Side-chain swaps in an antibody Fv against L-dopachrome isomerase

The target was L-dopachrome isomerase from Desulfovibrionaceae: MPFIKVETNVRVRDVAGSTKRLSELAAELLDKPEIYVLAVLEPEKSLIFGGTPDPAAYVTLDSIRLPEDRIPKFSAAVCAFLEKEYSIPGNRVYIAFSDIMPHRFGWDGRTF

The starting Fv had these chains: VH: QVQLQESGPGLVAPSQSLSITCTVSGFSPPEPVDNWVRQPPGKGLEWLGMIFAIGKTNYNSALKSRLSISKDNSKSQVFLKMNSLHTDDTARYYCARYEDLGLEYWGQGTTLTVSS VL: DIVLTQSPASLSASVGETVTITCRASGNIVYSLAWYQQKQGKSPQLLVYSASRLADGVPSRFSGSGSGTQYSLKINSLQPEDFGSYYCQHSYKDVATFGGGTKLEIK

Co-folded model of the target and the binder:
Amino acid sequence: MPFIKVETNVRVRDVAGSTKRLSELAAELLDKPEIYVLAVLEPEKSLIFGGTPDPAAYVTLDSIRLPEDRIPKFSAAVCAFLEKEYSIPGNRVYIAFSDIMPHRFGWDGRTF
Amino acid sequence: QVQLQESGPGLVAPSQSLSITCTVSGFSPPEPVDNWVRQPPGKGLEWLGMIFAIGKTNYNSALKSRLSISKDNSKSQVFLKMNSLHTDDTARYYCARYEDLGLEYWGQGTTLTVSS
Amino acid sequence: DIVLTQSPASLSASVGETVTITCRASGNIVYSLAWYQQKQGKSPQLLVYSASRLADGVPSRFSGSGSGTQYSLKINSLQPEDFGSYYCQHSYKDVATFGGGTKLEIK
């Protein structure tokens, strides 16, 4: 039930492959089956961070039962992924983490 | 609240096939993952495979050539089939349900004896 | 395939003691580890999921820890109802494997 989205101003040559690796990262970090992960990669966005258009990203990571005590490790892992995959330094990344209430999260015409 | 119950043949001759049914009752979230696990007498637990809500299956790599897991959502049933039985396949067979934590719900298990 | 090596295979302890059971993975499984208790003649029951999170209704004397390739289950102040077998299990990348089990006998 994880959702991960990366919005970035960098160009990505292999969008499909990069999105697949992003999906795998979310499943791994949250310890959930990848088949239930929704991953979104939005490259080439108009971004200004700290007044400059240098490489930057905004990441959303949502899950049911998000483990609060692991959020610092998730932040580090996402930043490491973005630096390795897109050469985006971690000090130009914001990440929003959301713990989604099951009854407010829908799938297949139902809620969790 | 969720309850699982296995039913199977009990005794089977070598080289024949096993069919076991897991009947599930009670409410689950929309994305349960059902698992088959066996335990030979006096030994540990062995994972056999799983089936996702959408029907995809994954199997224990050592056994996958002999295994098939399927389900019938209209009857709330999950099926295990195993071909080419050996005496080593003598075990208690469990179904178990993953809802989001781990294998949260287990059946009582059904014993299969493979004997000549 | 990821192999889980669980130790010890058996141990005996007295009521009130603290015990630790370990589980080593042959590769990084990134918190994808659960612990199960199986009492004699019963089905397994989930104790710990995601390495360190207690399942509902599990007493706080149980605790899980670890990351990467090394994990442990600690039982503080053993009670008579804690005897039985314990299994670790990973579910990393949508396949699963159990450890070999630890038989805990209460003296």

The site lay mostly on target loops. The VH loops met M1, K32, P33, I35, Y36, R65, W107 and R110 to F112, while VL reached mainly toward E28, D31, D69 and R70. Antibody residues are labelled VH or VL and numbered sequentially along each chain; unlabelled residues are the target's. All structures and binding effects here were computed, and none were measured. Each mutant was compared with the baseline, the best design up to that point.

For VH I54L, the model expected binding to fall sharply. The isoleucine, in CDR-H2, had rested against target I35, and the mutant could not be placed reliably. Leucine is just as hydrophobic but branches farther from the backbone, so shape probably mattered here.

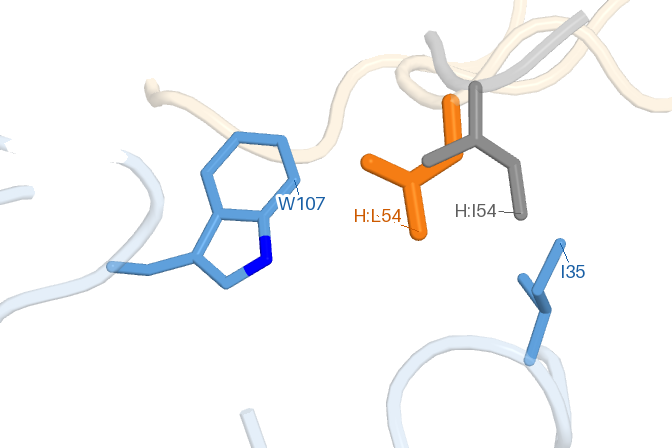
VH I54L beside target I35 and W107, with the old side chain in gray, the new one in orange and target residues in blue. Dashes in these pictures mark polar contacts in a single prediction; the description keeps to bonds found in a majority of the models.

Against VH P30T/VL S32T, the baseline was predicted to remain the better binder. VH P30 had nestled against W107, R110, T111 and F112, and VL S32 had hydrogen-bonded to D31. The mutant's position was uncertain, and either losing the proline ring or adding a methyl beside the hydroxyl could have been responsible.

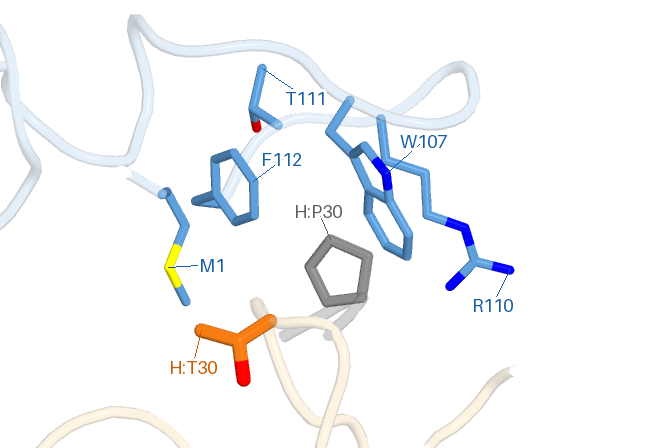
VH P30T with target M1, W107, R110, T111 and F112.

With VL S32N alone, the Fv was expected to bind much less tightly. No dependable arrangement emerged to show what became of the hydrogen bond to D31. Asparagine can also donate one, but its larger amide may not have suited a spot that serine's short hydroxyl already reached.

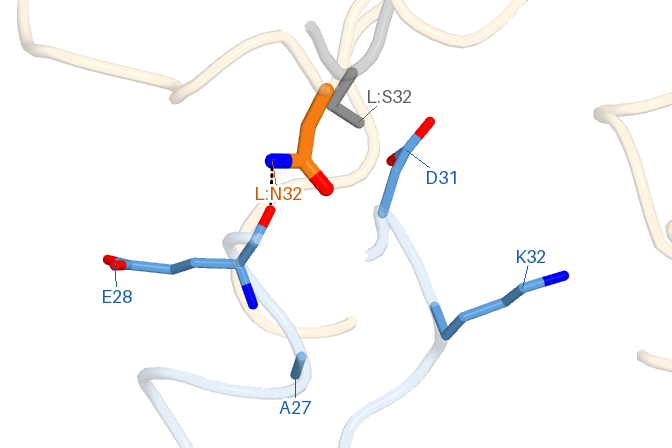
VL S32N with target A27, E28, D31 and K32.

The predicted effect of VH F27E/A53L was a large drop in target engagement. VH F27 had leaned on R110, while VH A53 only grazed Y36. A glutamate near an arginine looks attractive, as does filling out a light contact, but the complex could not be modelled with confidence. Crowding by the leucine was one possible, untested cause.

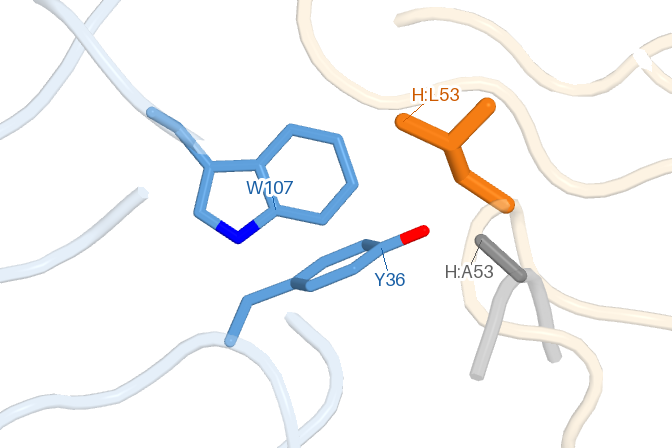
VH A53L with target Y36 and W107.

For VH Y98I/L101T, the model expected a steep fall in binding. In CDR-H3, the tyrosine had lain against P33 and the leucine against R65. Both replacements were smaller and branched near the backbone, so they may have fallen short of those partners, though the structure was too uncertain to say.

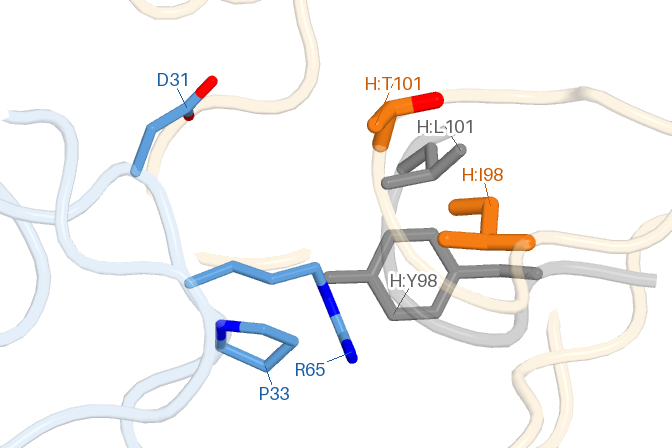
VH Y98I/L101T with target D31, P33 and R65.

Set beside VH F27W/I54M, the baseline was computed to bind better. The swaps put a larger ring at the R110 contact and a flexible, unbranched chain at the I35 contact. Staying hydrophobic was evidently not enough, but with no trustworthy placement, neither swap could be singled out.

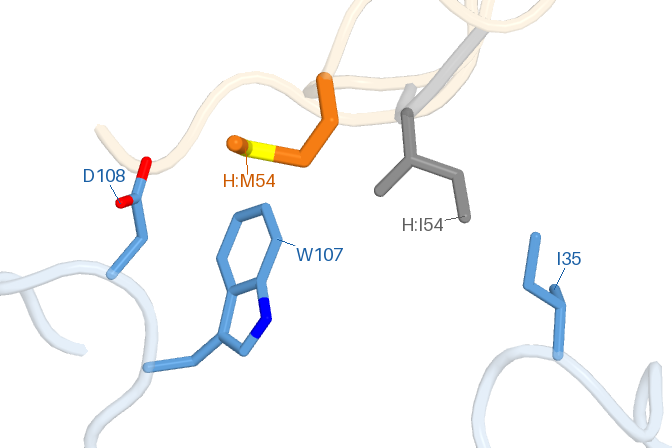
VH I54M with target I35, W107 and D108.

With VH F52M/VL D94S, the Fv was expected to bind far more weakly. VH F52 had covered P33 and I35, and VL D94 had also touched P33. The new contacts were unresolved. Aromatic rings stack well on proline, so losing that flat face was a plausible cost, although the serine may have contributed.

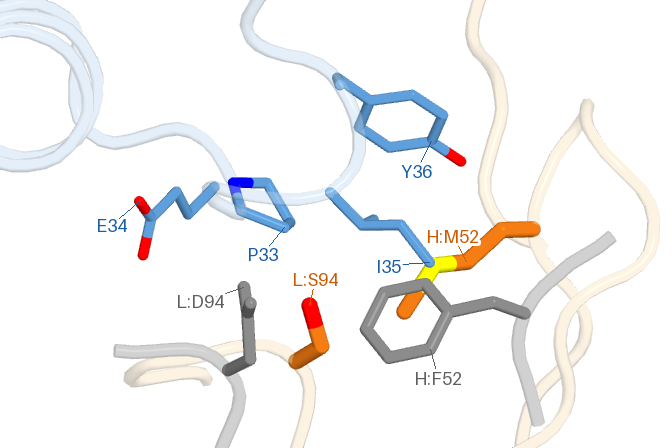
VH F52M/VL D94S with target P33, E34, I35 and Y36.

The predicted effect of VH F27R/VL Y31F was improved engagement. The arginine made no lasting contact with the target, giving up the phenylalanine's contact with R110. In CDR-L1, removing the tyrosine hydroxyl cost a hydrogen bond to K73, while the ring stayed against R70. These contacts did not explain the gain, and neither swap was tried alone. The pair became the baseline.

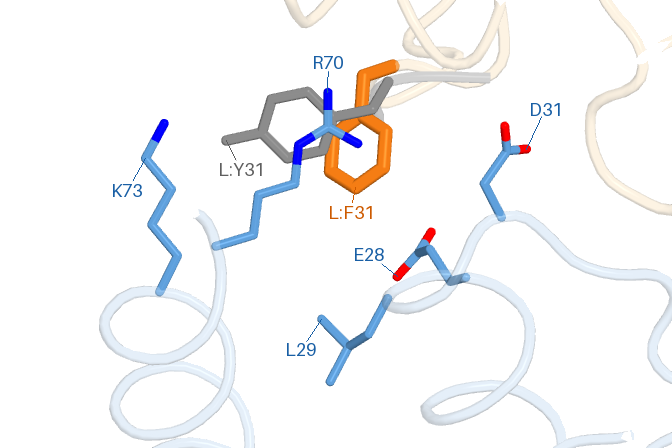
VL Y31F with target E28, L29, D31, R70 and K73.

For VH I54L on this background, the model expected binding to drop steeply. The isoleucine now touched W107 as well as I35, and leucine again left the complex poorly defined. The same result on two backgrounds strengthened the case for a shape preference.

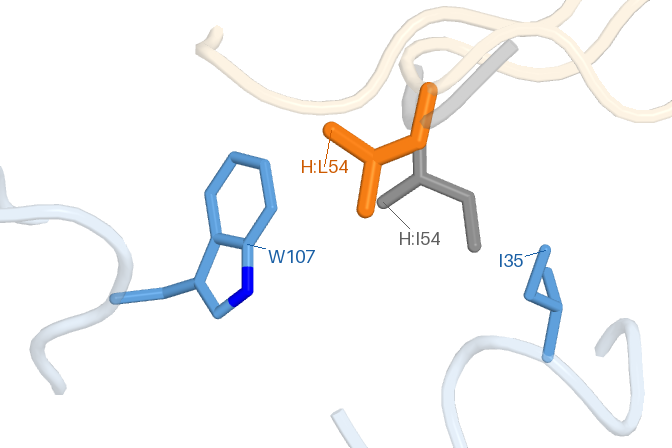
VH I54L with target I35 and W107.

Once VH P32T was made, the baseline was predicted to be outperformed by a wide margin. Both residues hydrogen-bonded to Y36 through their backbone, and the new contacts appeared nearby: VH P29 met F112, and VH E31 met M1. Removing proline's constraint may have let CDR-H1 settle more closely onto the target. The swap was carried forward.

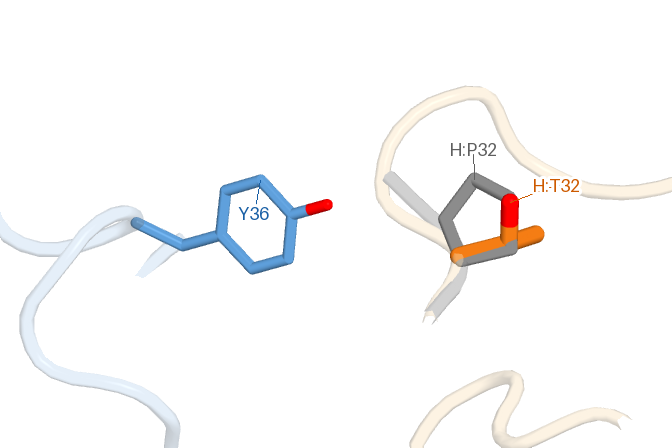
VH P32T with target Y36.

With VH Y98N/VL Y49E, the Fv was expected to bind less tightly. The asparagine did not maintain the tyrosine's contact with P33, and VH A53 slipped off Y36. The VL framework tyrosine had only brushed R65, and the glutamate replacing it sat near the like-charged D31. Lost packing and repulsion could both have contributed, and the baseline stood.

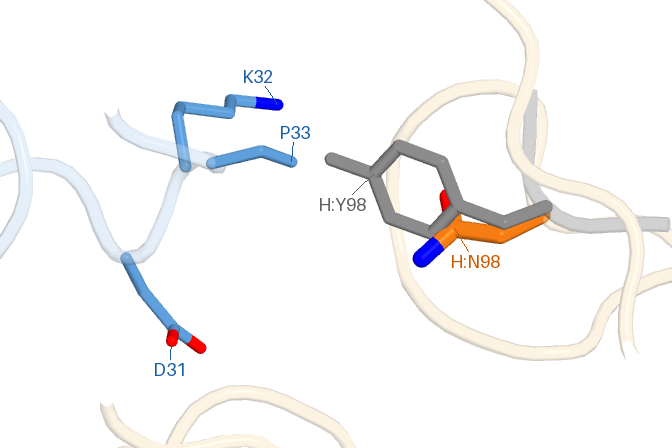
VH Y98N with target D31, K32 and P33.

The predicted effect of VH F52P/D100Q was reduced engagement. Proline kept I35 but lost P33 and Y36, while VH A53 lost Y36 and VH I54 and VH K56 lost I35. The aspartate had touched M1 and formed salt bridges with K32 and R65, whereas neutral glutamine merely skimmed M1, I64 and F112. VL D94 also neared the like-charged E34. Added contacts from VH P30 to T111 and VL S50 to R70 apparently did not compensate.

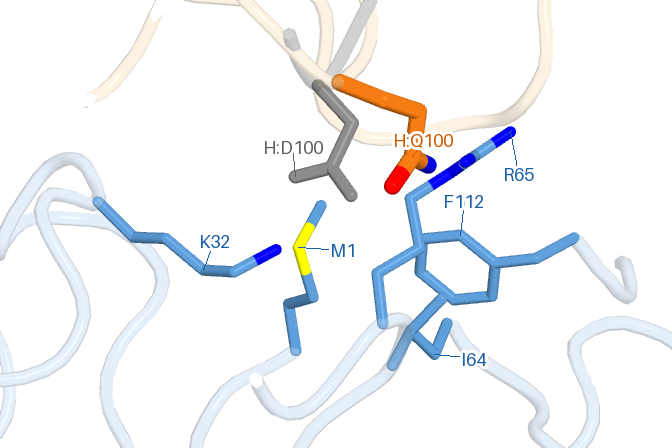
VH D100Q with target M1, K32, I64, R65 and F112.

For VH E31V, the model expected binding to fall a long way. Valine still touched M1, Y36, W107 and F112, and VH V33 gained contact with Y36, but the glutamate's hydrogen bond to the M1 backbone was gone. Despite its aromatic surroundings, this position seemed to need a polar tip.

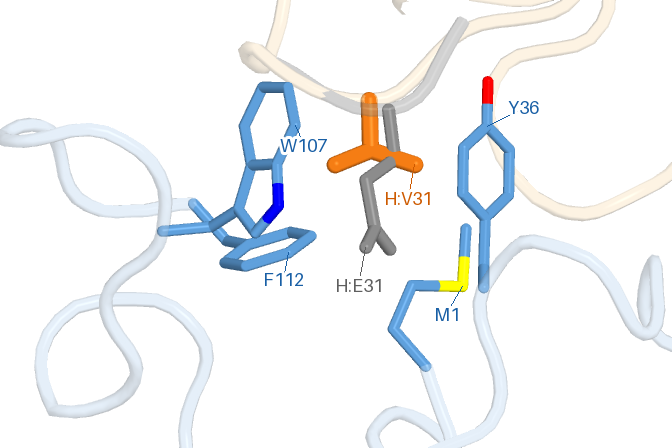
VH E31V with target M1, Y36, W107 and F112.

Against VH T32P/VL F31Y, the baseline was predicted to be much the better binder. Both swaps restored starting residues. The proline made only glancing contact with Y36, whose backbone-mediated hydrogen bond passed to VH E31. Contacts from VH P29 to F112, VH E31 to M1 and VH F52 to Y36 disappeared. The VL tyrosine kept R70 but lost the phenylalanine's contact with L29. The CDR-H1 losses mirrored the earlier gains from threonine, though the tyrosine's share was unknown.

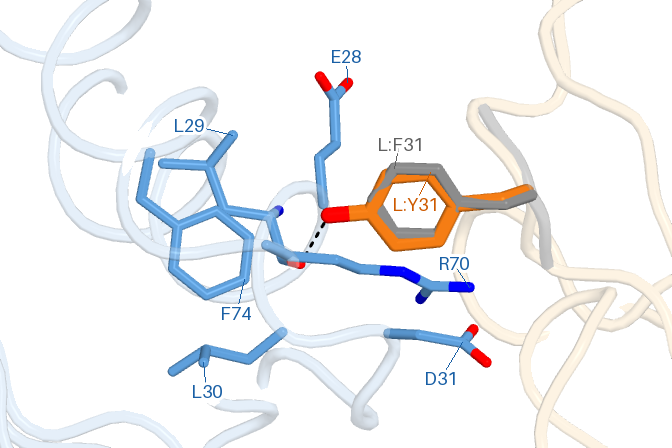
VL F31Y with target E28, L29, L30, D31, R70 and F74.

With VH E31Q, the Fv was expected to bind more tightly. Glutamine kept the hydrogen bond to the M1 backbone and the contacts with Y36, W107 and F112, though it no longer packed against M1. VH P30 also picked up T111. Taken with the valine result, this suggested that reach and hydrogen bonding mattered more than charge, and a neutral amide is generally cheaper to bury than a carboxylate. The swap was kept.

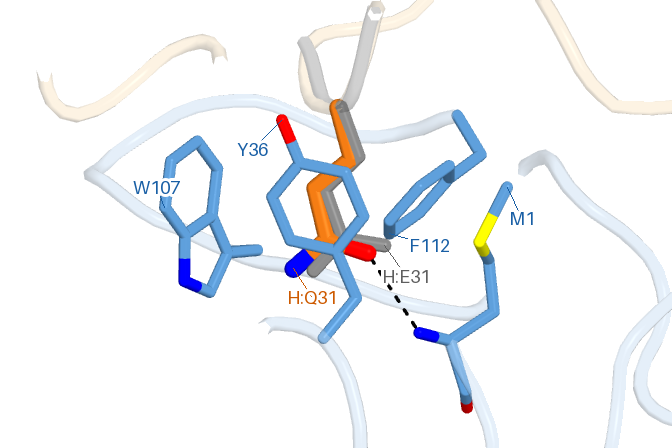
VH E31Q with target M1, Y36, W107 and F112.

The best design overall carried VH F27R/E31Q/P32T and VL Y31F. It had a confidently modelled interface and was predicted to bind far better than the starting Fv.

Its sequences were: VH: QVQLQESGPGLVAPSQSLSITCTVSGRSPPQTVDNWVRQPPGKGLEWLGMIFAIGKTNYNSALKSRLSISKDNSKSQVFLKMNSLHTDDTARYYCARYEDLGLEYWGQGTTLTVSS VL: DIVLTQSPASLSASVGETVTITCRASGNIVFSLAWYQQKQGKSPQLLVYSASRLADGVPSRFSGSGSGTQYSLKINSLQPEDFGSYYCQHSYKDVATFGGGTKLEIK

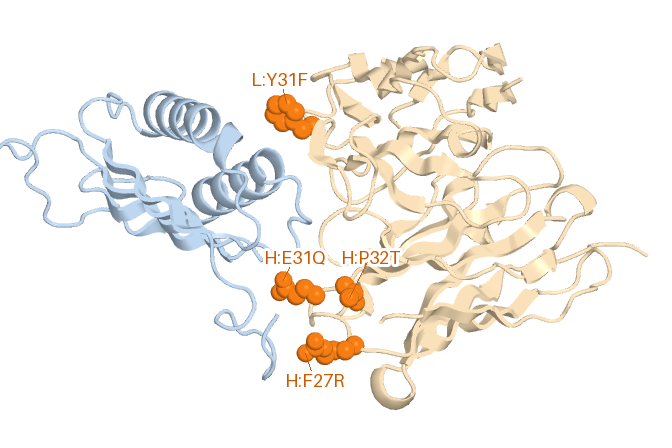
The whole final complex, with the target in pale blue, the Fv in pale orange and side chains that differ from the start as orange spheres.

The predictions favored a CDR-H1 fitted closely to target M1, Y36, W107 and F112, with a long, neutral hydrogen-bonding side chain at VH 31 and threonine rather than proline at VH 32. Single swaps also supported isoleucine at VH 54, against I35 and W107, and a small serine at VL 32, beside D31. They argued against leucine at VH 54, asparagine at VL 32 and valine at VH 31.

Paired swaps gave less certain support to proline at VH 30, aromatic rings at VH 52 and VH 98 over P33, aspartate at VH 100 between K32 and R65, and phenylalanine at VL 31 against R70. Arginine at VH 27 was retained without a clear role. On this evidence, the predictions favored keeping those rings and salt bridges, and avoiding extra bulk at VH 53 or a negative charge near D31.